An arginine on a beta strand is the most distinctive residue of this site on a DUF2442 domain-containing protein from Pseudomonadota. The binder is a 126-residue nanobody (VHH). All structures and binding effects here are computed, not measured.

Target sequence: MYWDVKVVKPLSDYRIYVEVEDGRKGVFDMKPYLDRGIFRELKDVHYFNQVGIVFGAVTWPNEQDIAPETLLEEMRPLESVAT

Starting nanobody: QVQLQESGGGLVQAGGSLRLSCAASERLDSFKAIGWFRQGPGKEREFAAAIDLSDGSTYYADSVKGRFTISRDNDKNTVYLQMNSLKPDDTAVYYCAADPQIPADLISYAVAYAYWGQGTQVTVSS

A model of the two together, with the target as the first chain:
């Protein structure tokens, strides 16, 4: 799918860098989600840094994943637009 | 937590020089990179220069190559931006940014930096 993730890299401060199949690149901030259910495990930086891709979705080893719509809506583009 | 303070901005005539300073509240060796970004009137924030603190590599936007030099003073926890041959187009608010974990291929992208200063105004008159 055009929203499939092809690259993910962990960044500092509970953020991830993402490249999408359609060419979008950006940074997604996980901090708003760290107090929600299974995402609490991500507070451990060593575990957070194990982020990967499963079936085109950003996924951690214990199956925490980011919905594609949420990723695309909330990620900050790598080249920011002036406001 | 991490705090960055820019200084050294001001008004200068075209062809002049300024040196900006970015003082960090923590040791420089706690960061992977420190960079300078600028936002001119009516423009998007853009990359100017960065230093990879792990190996000393420096990176410059094409618009400033040969005129700007980034350097560090570990004893003062400070990174400098020497700006020579200034042009009116260099007029901007200059922001210092730092990150402890930024990958090298993202060093020129503002969104990749976690910590930011408040900015210092540089105005170049013709």
């Amino acid at each position: 799918m055009y929203w499939d993730v092809k690259v993910v890299k962990p960044l500092s401060d509970y953020r991830i860098y993402v490249e999408v199949e359609d060419g979008r690149k950006g940074v997604f901030d996980m901090k708003p989600y760290l107090d929600r259910g299974i995402f609490r495990e991500l507070k451990d930086v060593h575990y957070f840094n194990q982020v990967g891709i499963v079936f085109g979705a950003v996924t951690w080893p214990n199956e925490q994943d980011i919905a594609p719509e949420t990723l695309l809506e909330e990620m900050r583009p790598l080249e920011s637009v002036a406001t | 937590q991490v705090q960055l303070q820019e200084s050294g901005g001001g008004l200068v005539q075209a062809g002049g020089s300024l040196r900006l300073s970015c003082a960090a509240s923590e040791r420089l060796d706690s960061f992977k990179a420190i960079g300078w970004f600028r936002q001119g009137p009516g423009k998007e924030r853009e990359f100017a220069a960065a230093i990879d603190l792990s190996d000393g590599s420096t990176y410059y936007a094409d618009s400033v190559k040969g005129r700007f030099t980034i350097s560090r003073d570990n004893d003062k926890n400070t990174v400098y931006l020497q700006m020579n041959s200034l042009k009116p187009d260099d007029t901007a608010v200059y922001y210092c940014a730092a990150d402890p974990q930024i990958p090298a291929d993202l060093i020129s992208y503002a969104v990749a930096y976690a910590y930011w200063g408040q900015g210092t105004q540089v105005t170049v008159s013709s």

Numbering runs sequentially along each chain, not by an antibody scheme. Residues numbered 99 and above are in the binder's CDR3, and lower numbers are the target's unless I call them framework. CDR3 initially lies across the strand residues Lys9, Leu11, Ser12, Arg15, Tyr17 and Val27, and the loop holding Arg76, Leu78 and Glu79. The parent sequence is the best design so far.

## Trial 1: positions 109, 111, 113

The mutations are valine in place of Tyr109, glutamate in place of Val111 and glutamate in place of Tyr113. Tyr109 rests on Leu78 and Glu79, and Tyr113 grazes Arg15. Val111 contacts Val27, Arg76 and Leu78, and its backbone hydrogen-bonds to Arg15.

The predicted change in binding is a large decrease. No reliable pose emerges, so any cause is a guess, but removing two aromatic rings may leave the loop poorly supported.

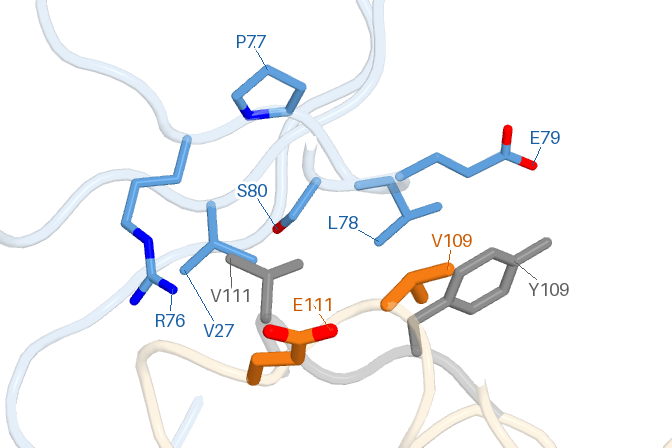
Glu111 and Val109 overlaid on the parent's pose near Val27, Arg76, Leu78 and Glu79, with old side chains gray, new ones orange and target residues blue. Here and below, any dashes link polar atoms that lie close in one sampled model; the text follows the consensus of the predictions, so the two can differ.

## Trial 2: positions 106, 109, 114

Here we have arginine in place of Leu106, leucine in place of Tyr109 and tyrosine in place of Ala114. Leu106 lies against Tyr17 and Leu78, Tyr109 covers Leu78 and Glu79, and Ala114 skims Ser12, Asp13 and Arg15.

The computed call is binding much weakened relative to the parent sequence. The model cannot place this variant with confidence. A charge at 106 and a smaller residue at 109 could both disturb the hydrophobic contact.

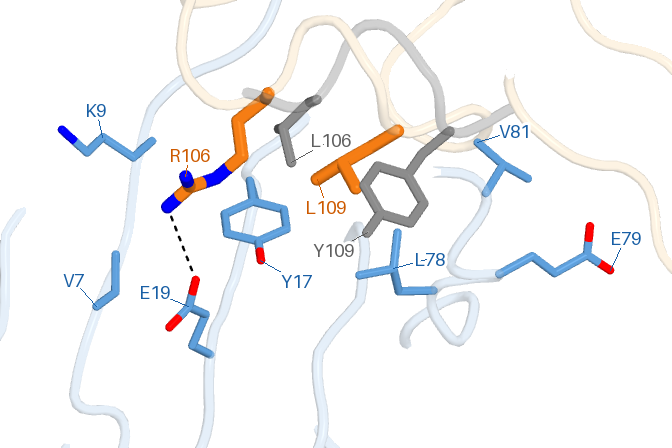
Arg106 and Leu109 with the target's Tyr17, Leu78, Glu79 and Val81.

## Trial 3: positions 99, 100, 111

This trial puts glutamate in place of Asp99, arginine in place of Pro100 and glutamate in place of Val111. Asp99 hydrogen-bonds to Ser12 and forms a salt bridge with Arg15, while Pro100 leans on Ser12. Val111 touches Val27, Arg76 and Leu78 and binds Arg15 through its backbone.

Predicted binding goes up, and this becomes the parent sequence. Glu99 keeps the aspartate's interactions and also hydrogen-bonds to the backbone of Ser12, plausibly thanks to its longer reach. Arg100 stays against Ser12. Glu111 retains Arg15 and Leu78 but loses Val27 and Arg76, and sits near the like-charged Glu79. Elsewhere, Gln101 gains Pro10 and Pro103 leaves Leu11. No mutation can be credited alone, though Glu111 is evidently tolerable in this setting.

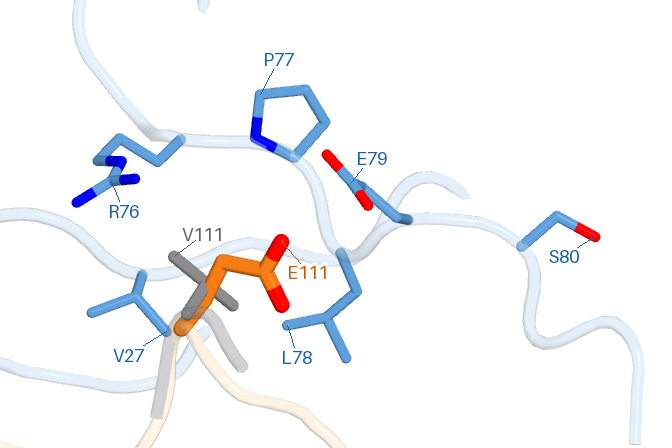
Glutamate in place of Val111, with the target's Val27, Arg76, Leu78 and Glu79.

## Trial 4: positions 109, 113, 115

Next come phenylalanine in place of Tyr109, leucine in place of Tyr113 and asparagine in place of Tyr115. Tyr109 now covers Leu78 and Val81. Tyr113 only brushes Arg15, as Tyr115 does Ser12 and Asp13.

This binder is expected to bind far less avidly than the parent sequence, and its docking is uncertain. Phenylalanine keeps the ring at 109, so I suspect the other two tyrosines, which may help shape CDR3.

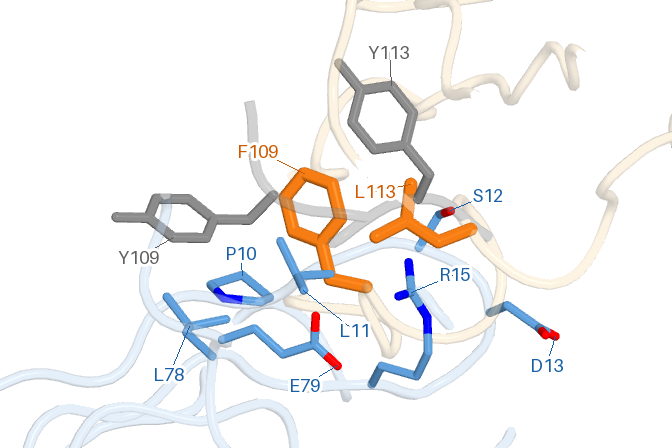
Phe109 and Leu113 overlaid on the parent's pose near Ser12, Arg15, Leu78 and Glu79.

## Trial 5: positions 106, 112, 113

The changes are tryptophan in place of Leu106, threonine in place of Ala112 and aspartate in place of Tyr113. Leu106 contacts Tyr17, the backbone of Ala112 hydrogen-bonds to Arg15, and Tyr113 grazes that arginine.

Introducing them sharply lowers predicted affinity, with no dependable pose. Tryptophan may be too bulky beside Tyr17, and Tyr113 is again missing.

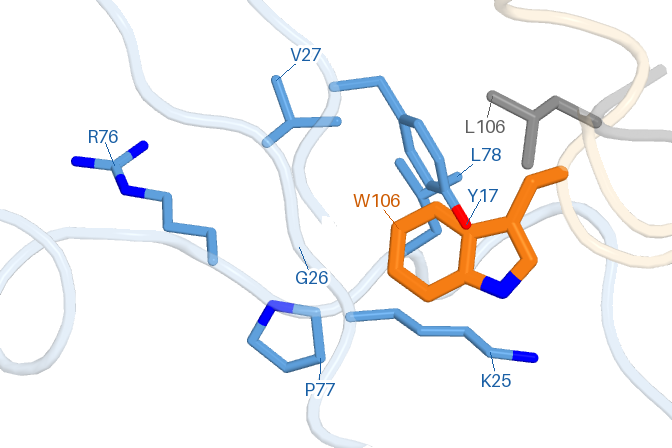
Tryptophan in place of Leu106, with the target's Tyr17, Val27 and Leu78.

## Trial 6: positions 100, 102, 114

This variant has glutamine in place of Arg100, valine in place of Ile102 and tryptophan in place of Ala114. Arg100 rests on Ser12, Ile102 skims Leu11, and Ala114 lies at the edge of Ser12, Asp13 and Arg15.

The modelled effect on binding is a steep drop. No trustworthy complex forms, perhaps because there is little room for an indole at 114.

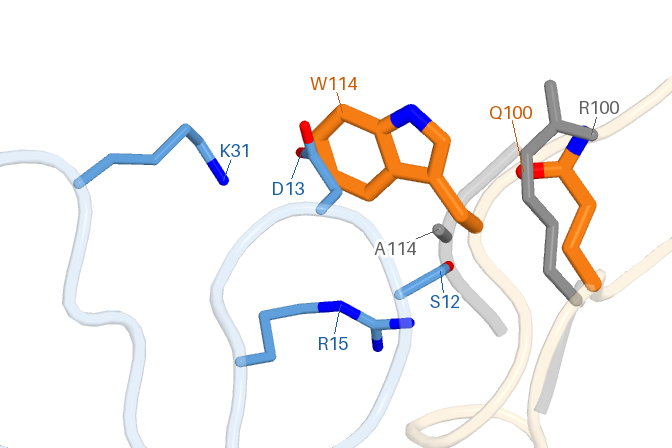
Trp114 and Gln100 with the target's Ser12, Asp13 and Arg15.

## Trial 7: positions 99, 101, 106

Now it is tyrosine in place of Glu99, threonine in place of Gln101 and isoleucine in place of Leu106. Glu99 holds Ser12 and Arg15, and Leu106 meets Tyr17. Gln101 lies along Pro10, Leu11 and Ser12, hydrogen-bonding to Asn49 and the Leu11 backbone.

The prediction is binding greatly weakened against the parent sequence, with the pose unresolved. Tyrosine cannot replace the salt bridge to Arg15, which is a likely contributor.

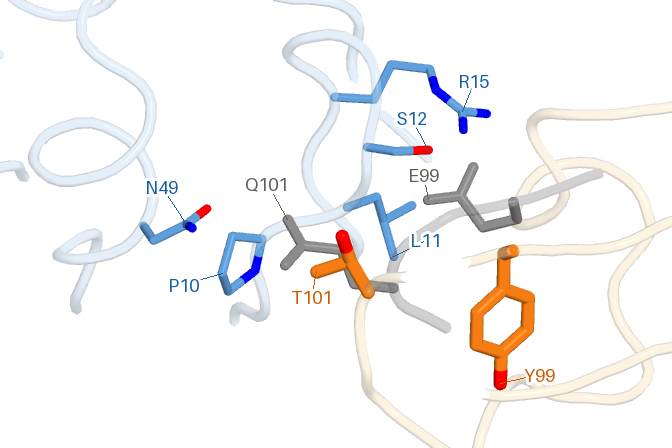
Thr101 and Tyr99 with the target's Pro10, Leu11, Ser12, Arg15 and Asn49.

## Trial 8: positions 102, 103, 112

The mutations are aspartate in place of Ile102, isoleucine in place of Pro103 and valine in place of Ala112. Ile102 brushes Leu11, Pro103 sits against Lys9, and Ala112 binds Arg15 through its backbone.

In the model, binding goes up, and the parent sequence takes on all three mutations. Val112 keeps the backbone bond and adds contact with Leu11. Asp102 has no consistent partner, and Ile103 only skims Leu11. Glu111 picks up Arg76, while Gln101 loses its hydrogen bonds to Leu11 and Asn49. Valine's extra nonpolar bulk against a leucine is an appealing explanation, but it is not tested alone.

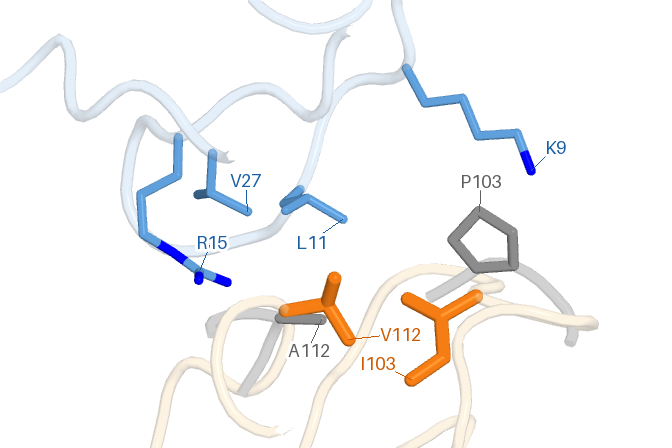
Val112 and Ile103 with the target's Lys9, Leu11, Arg15 and Val27.

## Trial 9: positions 100, 101, 109

This trial uses tyrosine in place of Arg100, histidine in place of Gln101 and phenylalanine in place of Tyr109. Arg100 touches Ser12, Gln101 touches Pro10 and Leu11, and Tyr109 spans Leu78, Glu79 and Val81.

The variant is predicted to bind about as avidly as the parent sequence, which stays. The Tyr100 backbone hydrogen-bonds to Ser12. His101 lies along Pro10, Leu11 and Ser12 and hydrogen-bonds to the Pro10 backbone. Phe109 keeps only Leu78. Gains and losses may cancel, but the hydroxyl at 109 appears dispensable here.

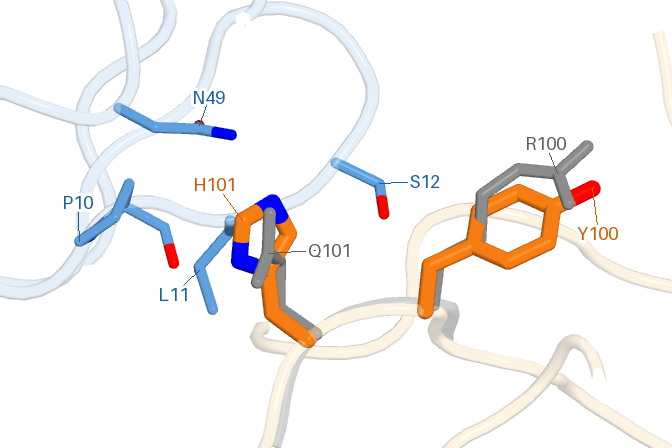
His101 and Tyr100 with the target's Pro10, Leu11, Ser12 and Asn49.

## Trial 10: positions 109, 112, 113

Here the binder gets methionine in place of Tyr109, aspartate in place of Val112 and threonine in place of Tyr113. Tyr109 covers Leu78, Glu79 and Val81, Val112 engages Leu11 and Arg15, and Tyr113 grazes Arg15.

These mutations greatly reduce computed affinity and leave no convincing pose. A carboxylate probably suits Leu11 poorly, and two rings are lost as well.

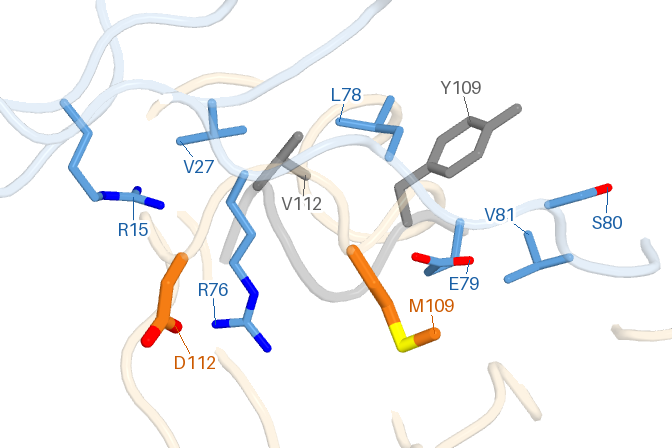
Asp112 and Met109 overlaid on the parent's pose near Arg15, Leu78, Glu79 and Val81.

## Trial 11: positions 103, 106, 111

The changes are tyrosine in place of Ile103, asparagine in place of Leu106 and aspartate in place of Glu111. Ile103 skims Leu11 and Leu106 rests on Tyr17. Glu111 contacts Arg76 and Leu78, hydrogen-bonds to the Glu79 backbone, and binds Arg15 through its own backbone.

The predicted change is a decrease in binding. Asp111 keeps Arg15 and forms a salt bridge with Arg76, but gives up Leu78 and Glu79. Asn106 shifts from Tyr17 to Leu78, and Tyr103 finds no stable partner. Asp102 pairs with Lys9, and Ala104 reaches Tyr17. The new salt bridges, probably exposed to water, seem not to repay the lost contacts.

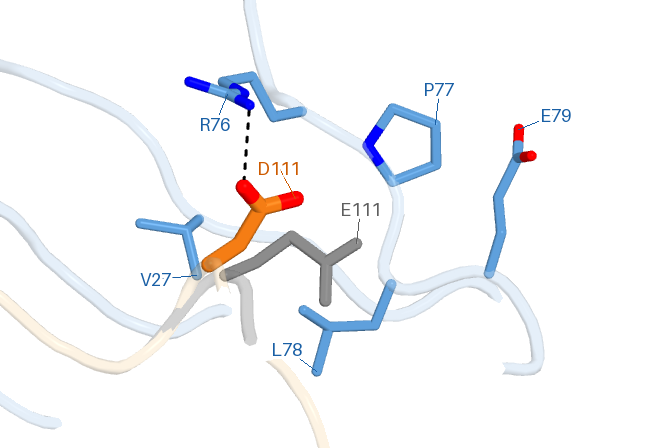
Aspartate in place of Glu111, with the target's Arg76, Leu78 and Glu79.

## Trial 12: positions 100, 105, 114

Next are aspartate in place of Arg100, arginine in place of Asp105 and proline in place of Ala114. Arg100 and Ala114 both sit against Ser12, and Asp105 lightly touches Lys9.

The computed verdict is binding far weaker than the parent sequence's. Asp100 hydrogen-bonds to Ser12, Pro114 contacts Arg15, and Arg105 pairs with Glu19 but approaches the positive Lys25. Glu99 loses its bond to the Ser12 backbone. That loss, repulsion and a proline-constrained loop could all contribute.

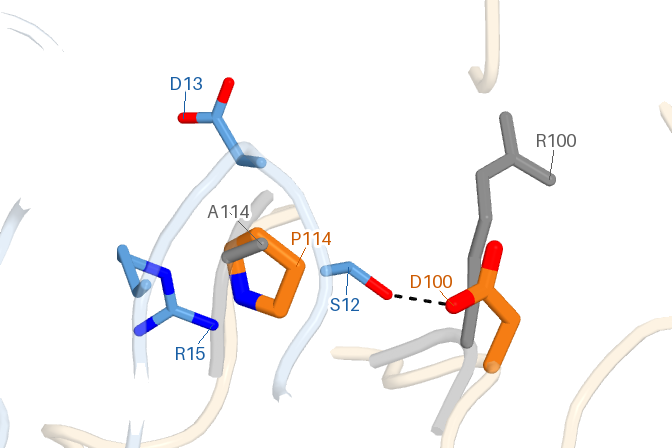
Pro114 and Asp100 with the target's Ser12, Asp13 and Arg15.

## Trial 13: positions 103, 106, 113

This variant carries tryptophan in place of Ile103, isoleucine in place of Leu106 and glutamine in place of Tyr113. The old residues brush Leu11, lie on Tyr17 and graze Arg15, respectively.

Predicted binding goes down a long way, and the model settles on no clear pose. The branching of isoleucine may fit Tyr17 poorly, though losing Tyr113 is at least as suspect.

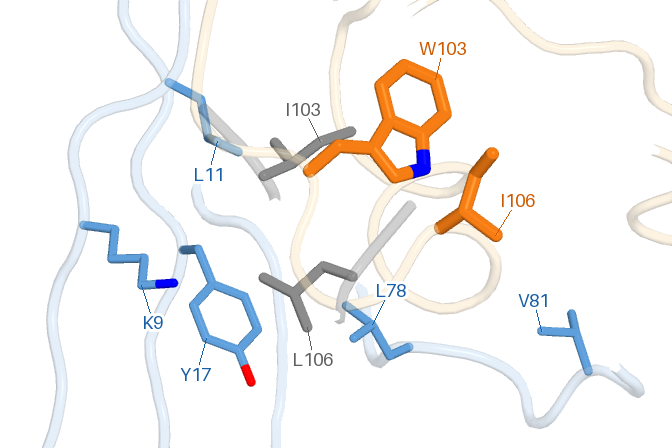
Trp103 and Ile106 overlaid on the parent's pose near Lys9, Leu11, Tyr17 and Leu78.

## Trial 14: positions 105, 113, 114

The mutations are glutamate in place of Asp105, isoleucine in place of Tyr113 and glutamine in place of Ala114. Asp105 and Tyr113 make only glancing contact with Lys9 and Arg15 respectively, while Ala114 rests on Ser12.

This binder is expected to bind much less avidly than the parent sequence, and it cannot be docked reliably. Such modest contacts do not explain the drop, so loop shape may be involved.

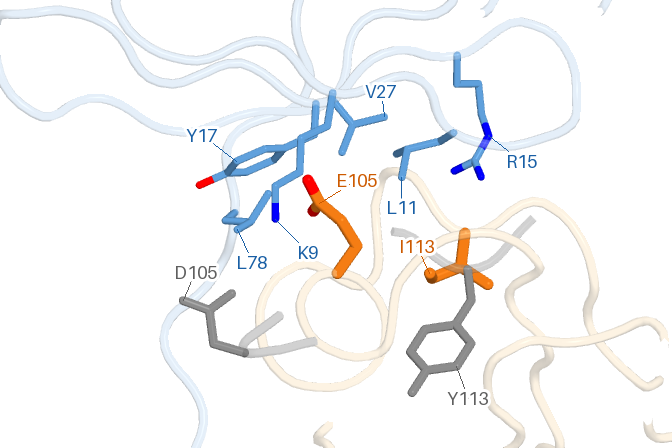
Glu105 and Ile113 overlaid on the parent's pose near Lys9, Leu11, Arg15 and Tyr17.

## Trial 15: positions 109, 111, 114

Here we have arginine in place of Tyr109, leucine in place of Glu111 and leucine in place of Ala114. Tyr109 and Glu111 share the target loop from Arg76 to Val81, Glu111 also binds Arg15, and Ala114 meets Ser12.

Introducing these cuts modelled affinity severely, leaving the pose in doubt. Leucine cannot offer side-chain hydrogen bonds at 111 and may crowd Ser12 at 114.

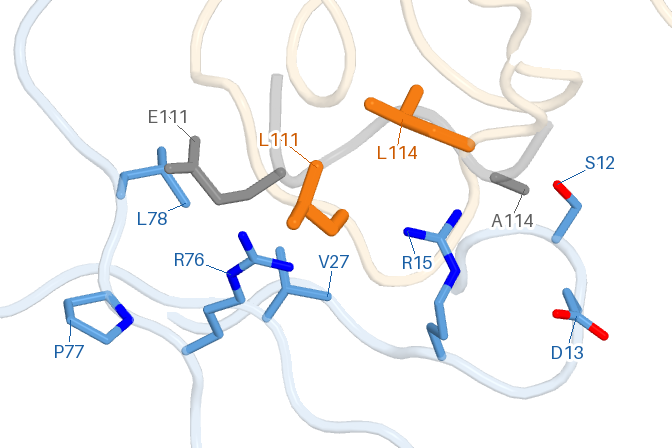
Leu111 and Leu114 overlaid on the parent's pose near Ser12, Arg15, Arg76 and Leu78.

## Trial 16: positions 105, 106, 109

This trial puts glutamate in place of Asp105, arginine in place of Leu106 and arginine in place of Tyr109. Asp105 skims Lys9, Leu106 contacts Tyr17, and Tyr109 covers Leu78, Glu79 and Val81.

The predicted effect is a large decrease in binding. Glu105 has no lasting contact, and Arg106 still lies on Tyr17. Arg109 keeps Leu78 and hydrogen-bonds to the Glu79 backbone, but loses Val81. Flexible, charged side chains are probably poor substitutes on this largely hydrophobic surface.

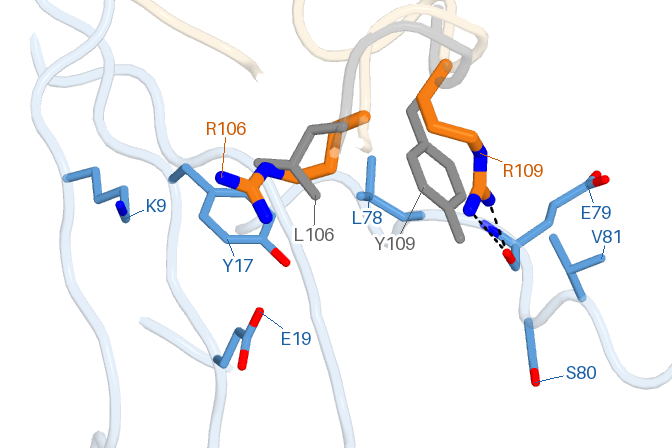
Arg109 and Arg106 with the target's Tyr17, Leu78, Glu79 and Val81.

## The resulting design

The best design comes from trial 8 and carries Glu99, Arg100, Asp102, Ile103, Glu111 and Val112. It is predicted to bind far better than the starting nanobody, although the modelled interface is only moderately confident.

Final sequence: QVQLQESGGGLVQAGGSLRLSCAASERLDSFKAIGWFRQGPGKEREFAAAIDLSDGSTYYADSVKGRFTISRDNDKNTVYLQMNSLKPDDTAVYYCAAERQDIADLISYAEVYAYWGQGTQVTVSS

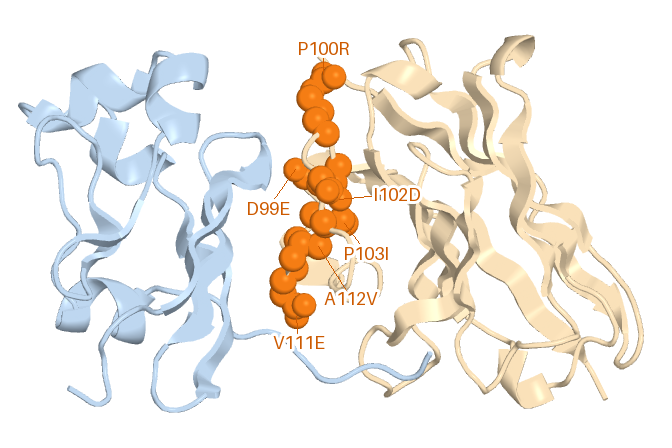
The whole final complex, with the target pale blue, the binder pale orange and side chains that differ from the start as orange spheres.

## What this target wants

The predictions favor a binder built around Arg15 and Ser12, with glutamate at 99 engaging both and the backbone at 111 and 112 hydrogen-bonding to Arg15. They favor a compact hydrophobe such as valine at 112 against Leu11, leucine at 106 against Tyr17, and an aromatic ring at 109 over Leu78. The binder's Ser108 and framework Phe47 add contact with Val81. Glutamate suits 111, where it spans Arg76, Leu78 and Glu79, while positions 100 to 103 allow some variety.

Avoid replacing Tyr113 or enlarging Ala114, since every variant that does so is predicted to bind far worse despite their light contacts. Also avoid trading hydrophobic contact at 106, 109 or 112 for charge, as new salt bridges alone do not signal a predicted gain. Mutations always come in threes here, so each single-position preference is an inference.